Target, a DUF6876 domain-containing protein from Rhodospirillales (possibly just one domain of it): MPDTQRASADELRATIEQALAQHSGSLERFRHWAKRIIYTPGVADMAEICCAYWLIDLVASHQVNPSVRAEEFQVWTLTVAADRTALAVGDDGNGHGVARQVIEFTDFPLNEIKLYLDQGTLMLPGEY

Starting binder, an 83-residue minibinder: MKKESEIIKEMRKLAKKHYKLAKELIKKGKVSKKEAEKFKEEVEKLLEKYLKNNEELIDKFLIILRKYDKYAVKDKFLSELSQ

Folding the sequences together gives this model.
Amino acid sequence: MPDTQRASADELRATIEQALAQHSGSLERFRHWAKRIIYTPGVADMAEICCAYWLIDLVASHQVNPSVRAEEFQVWTLTVAADRTALAVGDDGNGHGVARQVIEFTDFPLNEIKLYLDQGTLMLPGEY
Amino acid sequence: MKKESEIIKEMRKLAKKHYKLAKELIKKGKVSKKEAEKFKEEVEKLLEKYLKNNEELIDKFLIILRKYDKYAVKDKFLSELSQ
């Protein structure tokens, strides 16, 4: 039973990663409800497929901090542990962390995802 | 017209509701549709009436929501407010 669930989860992750890899950039942009960021169709697709609109909210909420917002390029990494805890880390693209947030539980389907925030636009790495 | 302190109180109330909905989803695999819709309506009213053109209050709401947001689960309420 555990091996069947693991194989099915691995298949789901591969399917999601393949769908997201189709995004290479576009001109269309969506405005986050709190107005601190905008995001690309790739990020919208990620949020829809993964049911993870909260991740966009998370990134937006950290932009309220002026020292975080001052970094014009940020890499946001979400890492999900086996126990369903997660850590979101924003860094400046050079390994210097500017924000972090511990998540006590998530149903996010991937083990890790990276998003780029470039001058207030949140995008998948393939859209950069 | 409500004072800012009353608006902040409402923000905290809504942030606590959001957290409770997330716990219910984790525990039961689903949430009360009536409570979820009521929460969405209350957030929409808050945004439309008080926050729509007030960046400082929107920022405060984001921060308040984050303080109560221990769980990141399938929930479309707040992201549906984006366009």

The site took in a target loop around W33, a helical stretch including S61, H62 and V64, and a strand running into a loop from Q101 to D107. The binder's third helix lay across the first two regions, and the loop after it followed the last. All structures and binding outcomes here were predicted by computation, and none came from an assay. Each step mutated the reference, meaning the best design up to that point, and was compared with it.

## Step 1: R66K

With R66K, the predicted interaction with the target suffered. In the binder's third helix, R66 had hydrogen-bonded to target S61 and rested against S61, H62 and Q101. Lysine kept the packing and the positive charge but lost the hydrogen bond, suggesting that charge alone was not enough. R66 stayed.

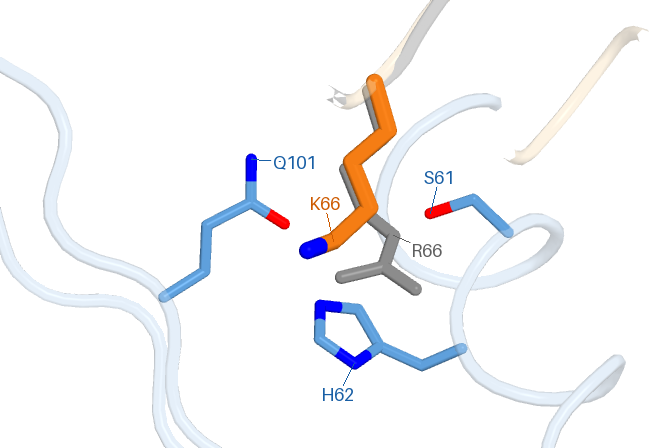
R66K beside target S61, H62 and Q101, with the old side chain gray, the new one orange and target residues blue. Only one of the repeated predictions is pictured each time, with dashes for its possible hydrogen bonds; the description keeps to bonds found in a majority of the models.

## Step 2: I63K

Modelled binding deteriorated after I63K, so the mutation was dropped. Both residues touched target V64 from the third helix, and the contacts alone did not explain the loss. Possibly a flexible, charged side chain was a poorer neighbor for valine than a compact hydrophobic one.

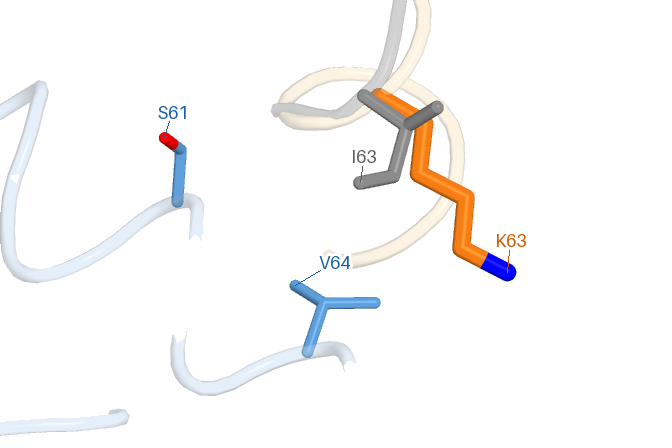
I63K with target S61 and V64.

## Step 3: I58L

For the I58L variant, the predicted strength of binding grew. Isoleucine at this third-helix position had met only target A34, whereas leucine also reached W33 and K35. Leucine branches one carbon farther from the backbone, which probably let the same volume fit more closely against the target loop. This became the reference.

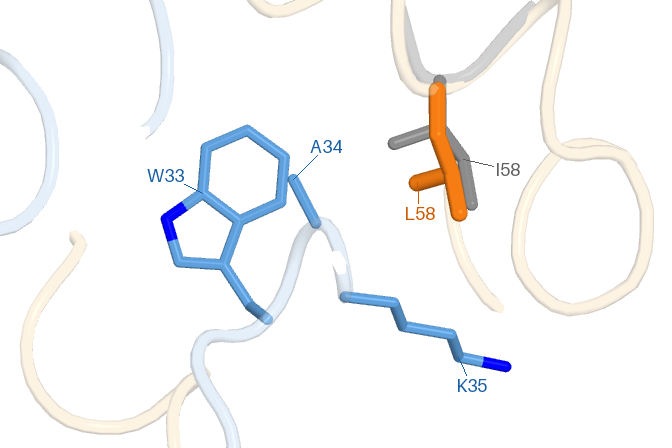
I58L with target W33, A34 and K35.

## Step 4: R66L

Computed affinity fell sharply following R66L. In the new reference, R66 hydrogen-bonded to target H62 and to both the side chain and backbone of S61, while also touching Q101. Leucine, with no polar tip, merely leaned on S61. Binder S82 also lost contact with target H32 and Y39. The arginine was kept.

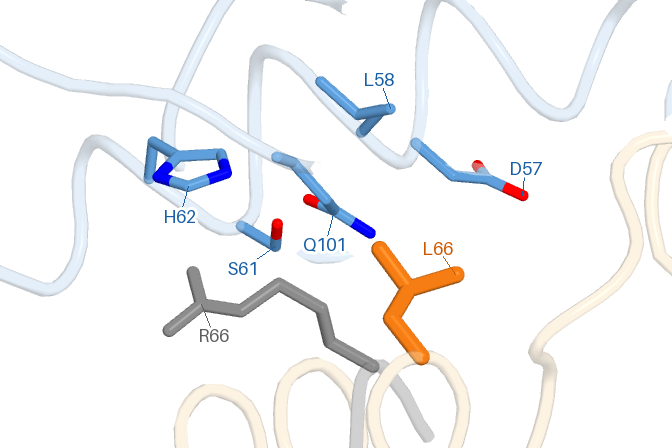
R66L with the target's D57, L58, S61, H62 and Q101.

## Step 5: L47Y

Carrying L47Y, the binder was predicted to bind more readily. Leucine in the second helix had packed against target W33, and tyrosine did so too while adding a hydrogen bond to that residue's backbone. This apparently outweighed losses at the binder's tail, where S82 left target Y39 and Q83 lost a backbone hydrogen bond to target R31. Y47 joined L58 in the reference.

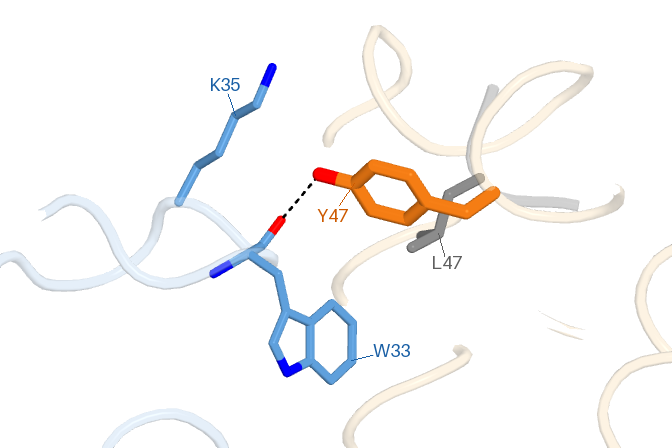
L47Y with target W33 and K35.

## Step 6: R66L

The short version for R66L, this time alongside Y47: much worse predicted binding. The hydrogen bonds to target S61 and H62 disappeared again, as did the packing on H62 and Q101, and binder L62 lost touch with target A60. A short, nonpolar side chain seemed ill suited to this polar patch on either background. The reference stood.

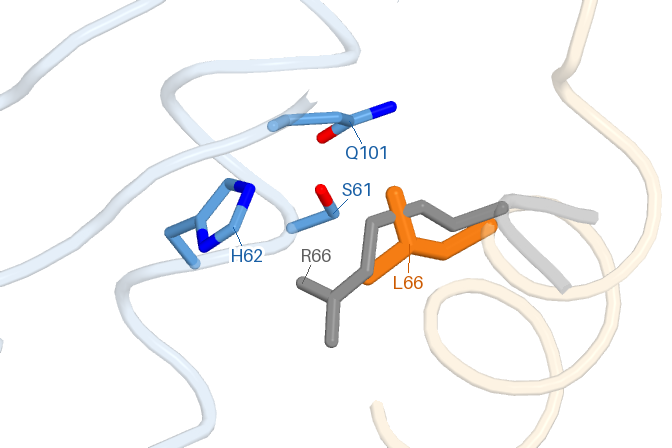
R66L with target S61, H62 and Q101.

## Step 7: I26L

The modelled interaction was essentially unaffected by I26L. From the first helix, either isomer lay against target F105, so moving the branch point appeared to matter little to that ring. I26 was retained.

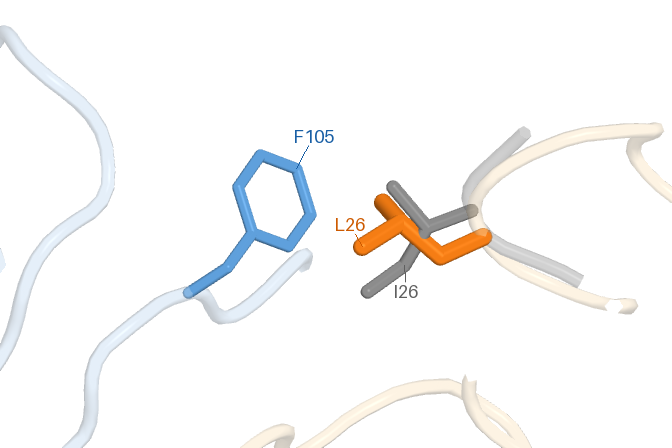
I26L with target F105.

## Step 8: I26V

Predicted binding remained comparable after I26V, which was also set aside. The smaller valine still reached target F105. Elsewhere, binder K70 gained a backbone hydrogen bond with F105, and binder Y71 lost contact with target E104. Position 26 seemed content with any of these branched hydrophobic residues.

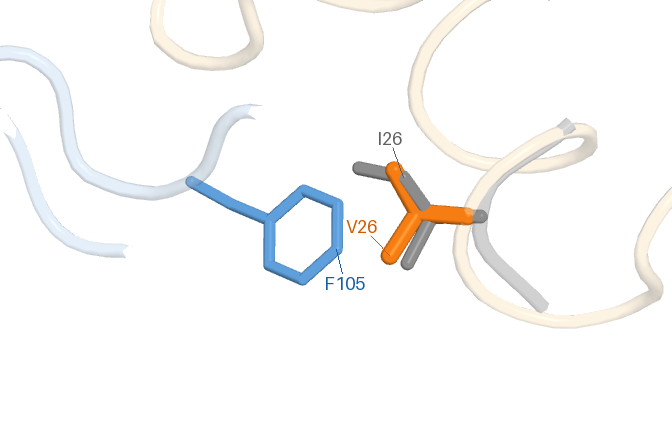
I26V with target F105.

## Step 9: K74A

For K74A, the computed strength of binding held. In the loop after the third helix, K74 had touched target C51 and D107, with its backbone hydrogen-bonded to D107. Alanine gave up the packing on D107 but kept the rest, which suggested that the long, charged side chain contributed little. The reference did not change.

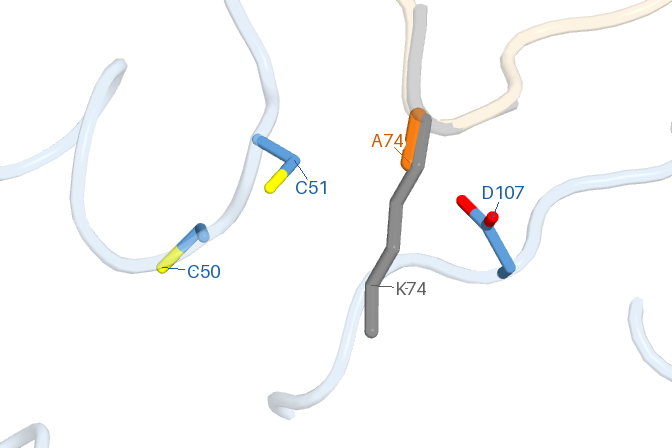
K74A with target C50, C51 and D107.

## Step 10: D69S

Predicted affinity was maintained following D69S. In the same binder loop, D69 had no consistent partner on the target, and serine only grazed target Q101. Removing a negative charge at the fringe of the interface evidently made little difference, and D69 remained.

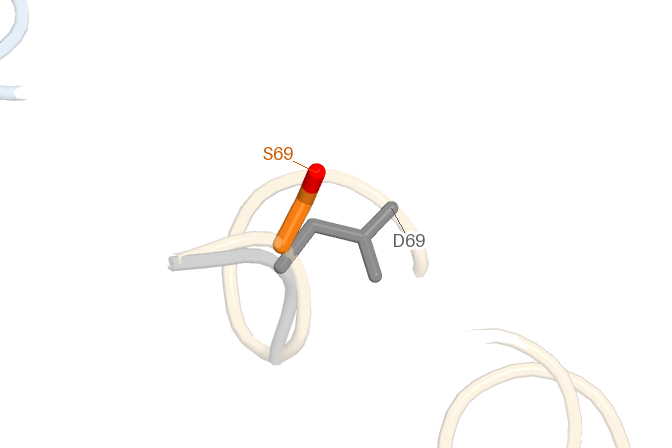
D69S, with no target residue near enough to be drawn.

## Step 11: L62Y

With L62Y, the binder was expected to bind far less readily. L62, in the third helix, had nestled among target W33, A34, A60, S61 and V64. Tyrosine kept those neighbors and added packing and a hydrogen bond with target H32, but binder R66 lost a hydrogen bond to target S61. The larger ring may have crowded the space and disturbed the arginine one turn away. Leucine stayed.

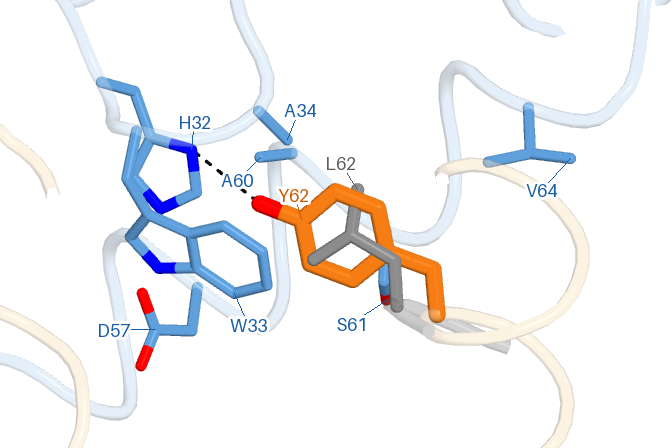
L62Y with target H32, W33, A34, D57, A60, S61 and V64.

## Step 12: Y47I

In brief, Y47I likely bound less well in the prediction. Isoleucine still touched target W33 but could not hydrogen-bond to its backbone. Tyrosine had now outperformed both leucine and isoleucine, pointing to its hydroxyl, perhaps helped by the ring's reach, as the useful feature. Y47 was kept.

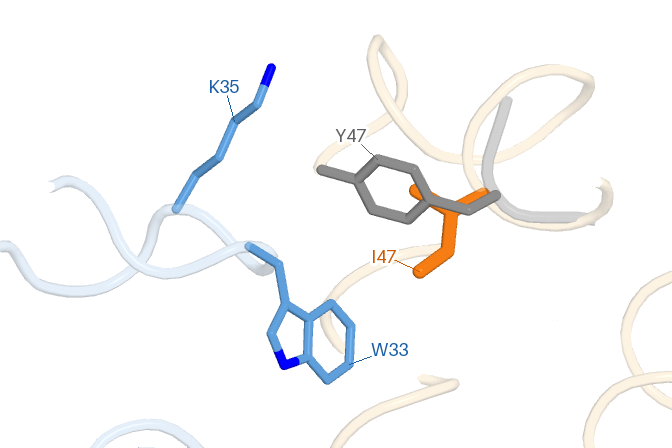
Y47I with target W33 and K35.

## Step 13: A72G

The predicted interaction came through A72G about unchanged. Removing this loop residue's methyl group ended its packing on target W54 and I103, and binder L62 slipped off target A60. The backbone hydrogen bonds with target F105, T106 and D107 survived, so the main chain was probably doing most of the work. The reference kept A72.

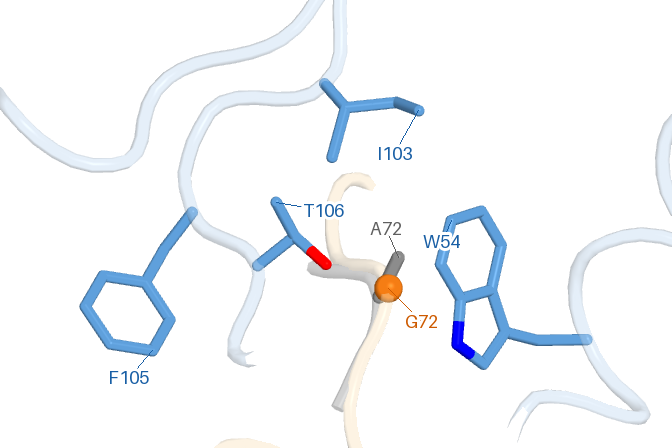
A72G with target W54, I103, F105 and T106.

## Step 14: K74R

Modelled binding was similar after K74R, and lysine remained in place. Arginine reproduced the packing on target C51 and D107 and the backbone hydrogen bond to D107, without forming a salt bridge. As with alanine, the result fitted a position where side-chain identity mattered little.

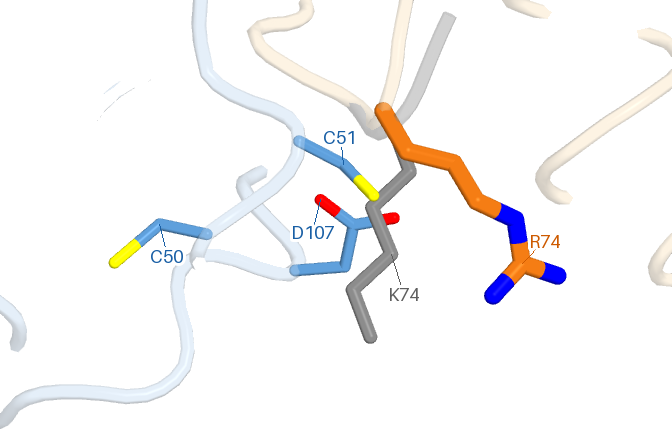
K74R with target C50, C51 and D107.

## Step 15: V73K

For V73K, the predicted strength of binding shrank. Valine in the binder loop had rested on target F105 and D107. Lysine formed a salt bridge with D107 but left F105, and binder Y71 lost target E104. New contacts from binder E55 to target R36 and binder Q83 to target R31 did not make up the difference. Covering the phenyl ring was plausibly worth more than the charge pair. V73 stayed.

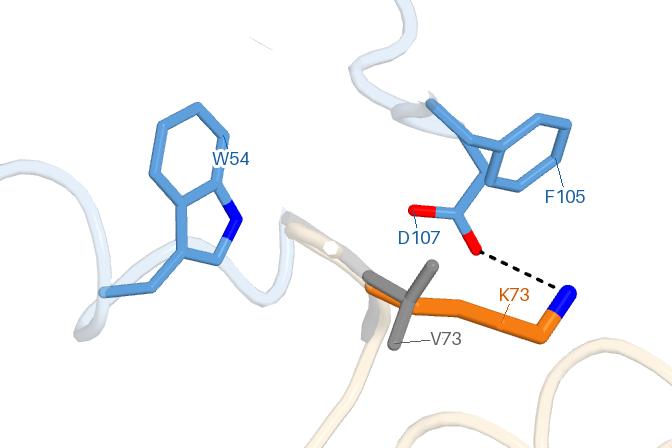
V73K with target W54, F105 and D107.

## Step 16: K52Y

Computed affinity held level following K52Y. This residue, in the loop before the third helix, hydrogen-bonded to target K35 through its backbone, and the swap left that bond intact. Tyrosine added packing on K35 with no evident benefit, and was not carried forward.

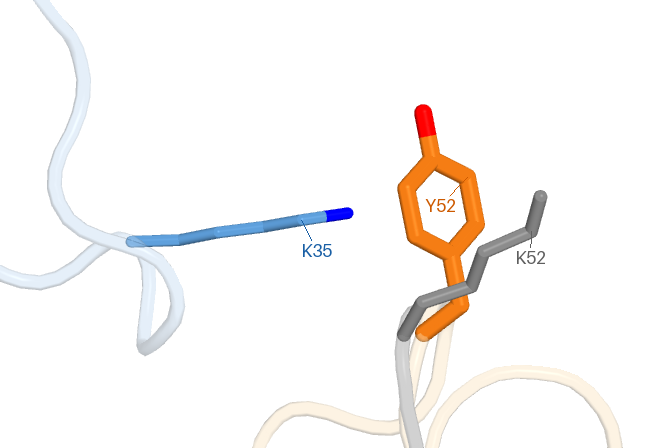
K52Y with target K35.

## Step 17: R66H

Given R66H, the binder was predicted to bind much less readily. Histidine hydrogen-bonded to target S61 and Q101 and still touched H62 and Q101, but the bonds to H62 and the S61 backbone were gone. Binder L62 also lost target A60. Taken with lysine and leucine, this suggested that the patch needed arginine's long reach and broad hydrogen-bonding head together. R66 was retained.

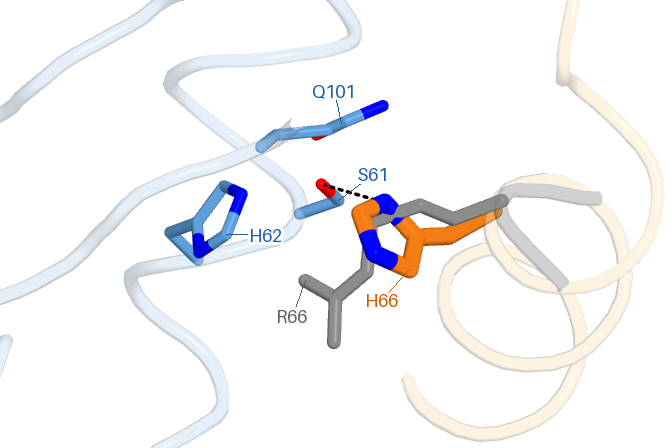
R66H with target S61, H62 and Q101.

## Step 18: L81M

The upshot for L81M was likely no change in predicted binding. From the fourth helix, methionine lay against target W33 as leucine had. A hydrophobic side chain of similar size seemed to serve equally well, and the reference kept L81.

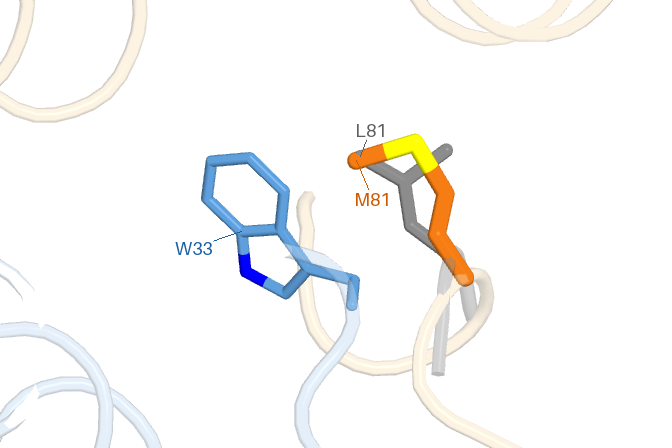
L81M with target W33.

## Step 19: Y71V

Y71V left the modelled interaction much as it was. Tyrosine in the binder loop had touched target E104 and F105, while valine touched only F105. The aromatic ring and its contact with E104 therefore looked dispensable, though the swap brought no gain and was not adopted.

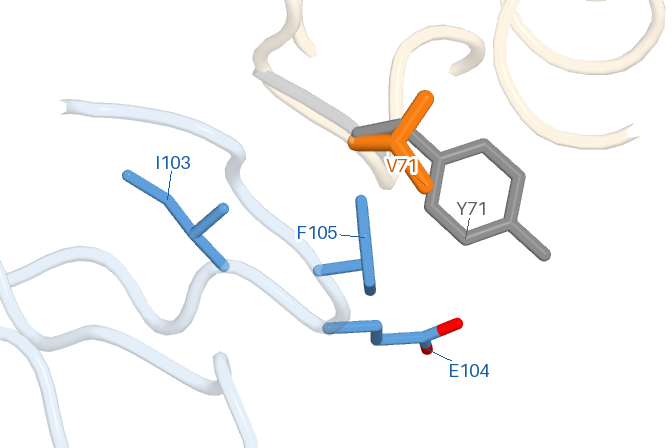
Y71V with target I103, E104 and F105.

## The final design

The best design overall carried I58L and L47Y, and its predicted binding was far better than that of the starting binder, with a confidently modelled interface.

Final sequence: MKKESEIIKEMRKLAKKHYKLAKELIKKGKVSKKEAEKFKEEVEKLYEKYLKNNEELLDKFLIILRKYDKYAVKDKFLSELSQ

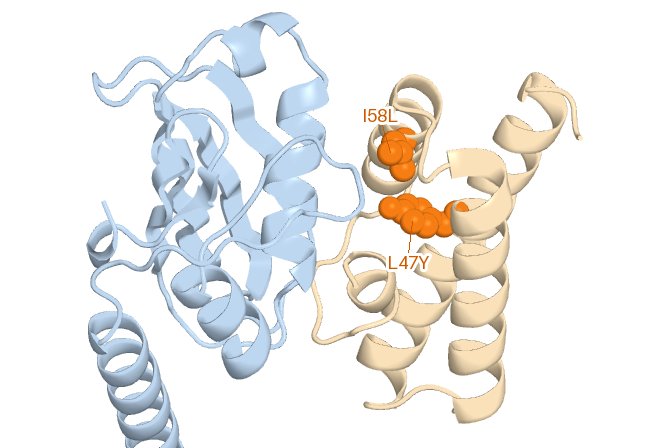
The whole final complex, with the target pale blue, the binder pale orange and the side chains that differ from the start as orange spheres.

## What the predictions favored

Around target W33, the predictions favored close hydrophobic packing, supplied by binder Y47, L58, F61, L62, L65 and L81. Tyrosine was preferred at 47, where it could also hydrogen-bond to the target backbone, and leucine beat isoleucine at 58. At 62, leucine did far better than the bulkier tyrosine despite touching less of the target.

The polar patch of target S61, H62 and Q101 favored arginine at binder position 66, where lysine was worse and leucine and histidine far worse. Binder I63 beside target V64 and binder V73 beside target F105 were best left hydrophobic, since lysine lowered predicted binding at both, even when it gained a salt bridge.

Along target E104 to D107, the binder's loop from 70 to 74 appeared to rely largely on backbone hydrogen bonds. Binder positions 71, 72 and 74 tolerated the substitutions tried, as did 26, 52, 69 and 81. The salt bridges from binder E55 and D59 to target R36, and from binder K76 to target E48, went untested. Overall, the predictions favored keeping R66 and refining the fit around the W33 loop, while avoiding extra bulk at 62 and lysine in place of the hydrophobic contacts at 63 and 73.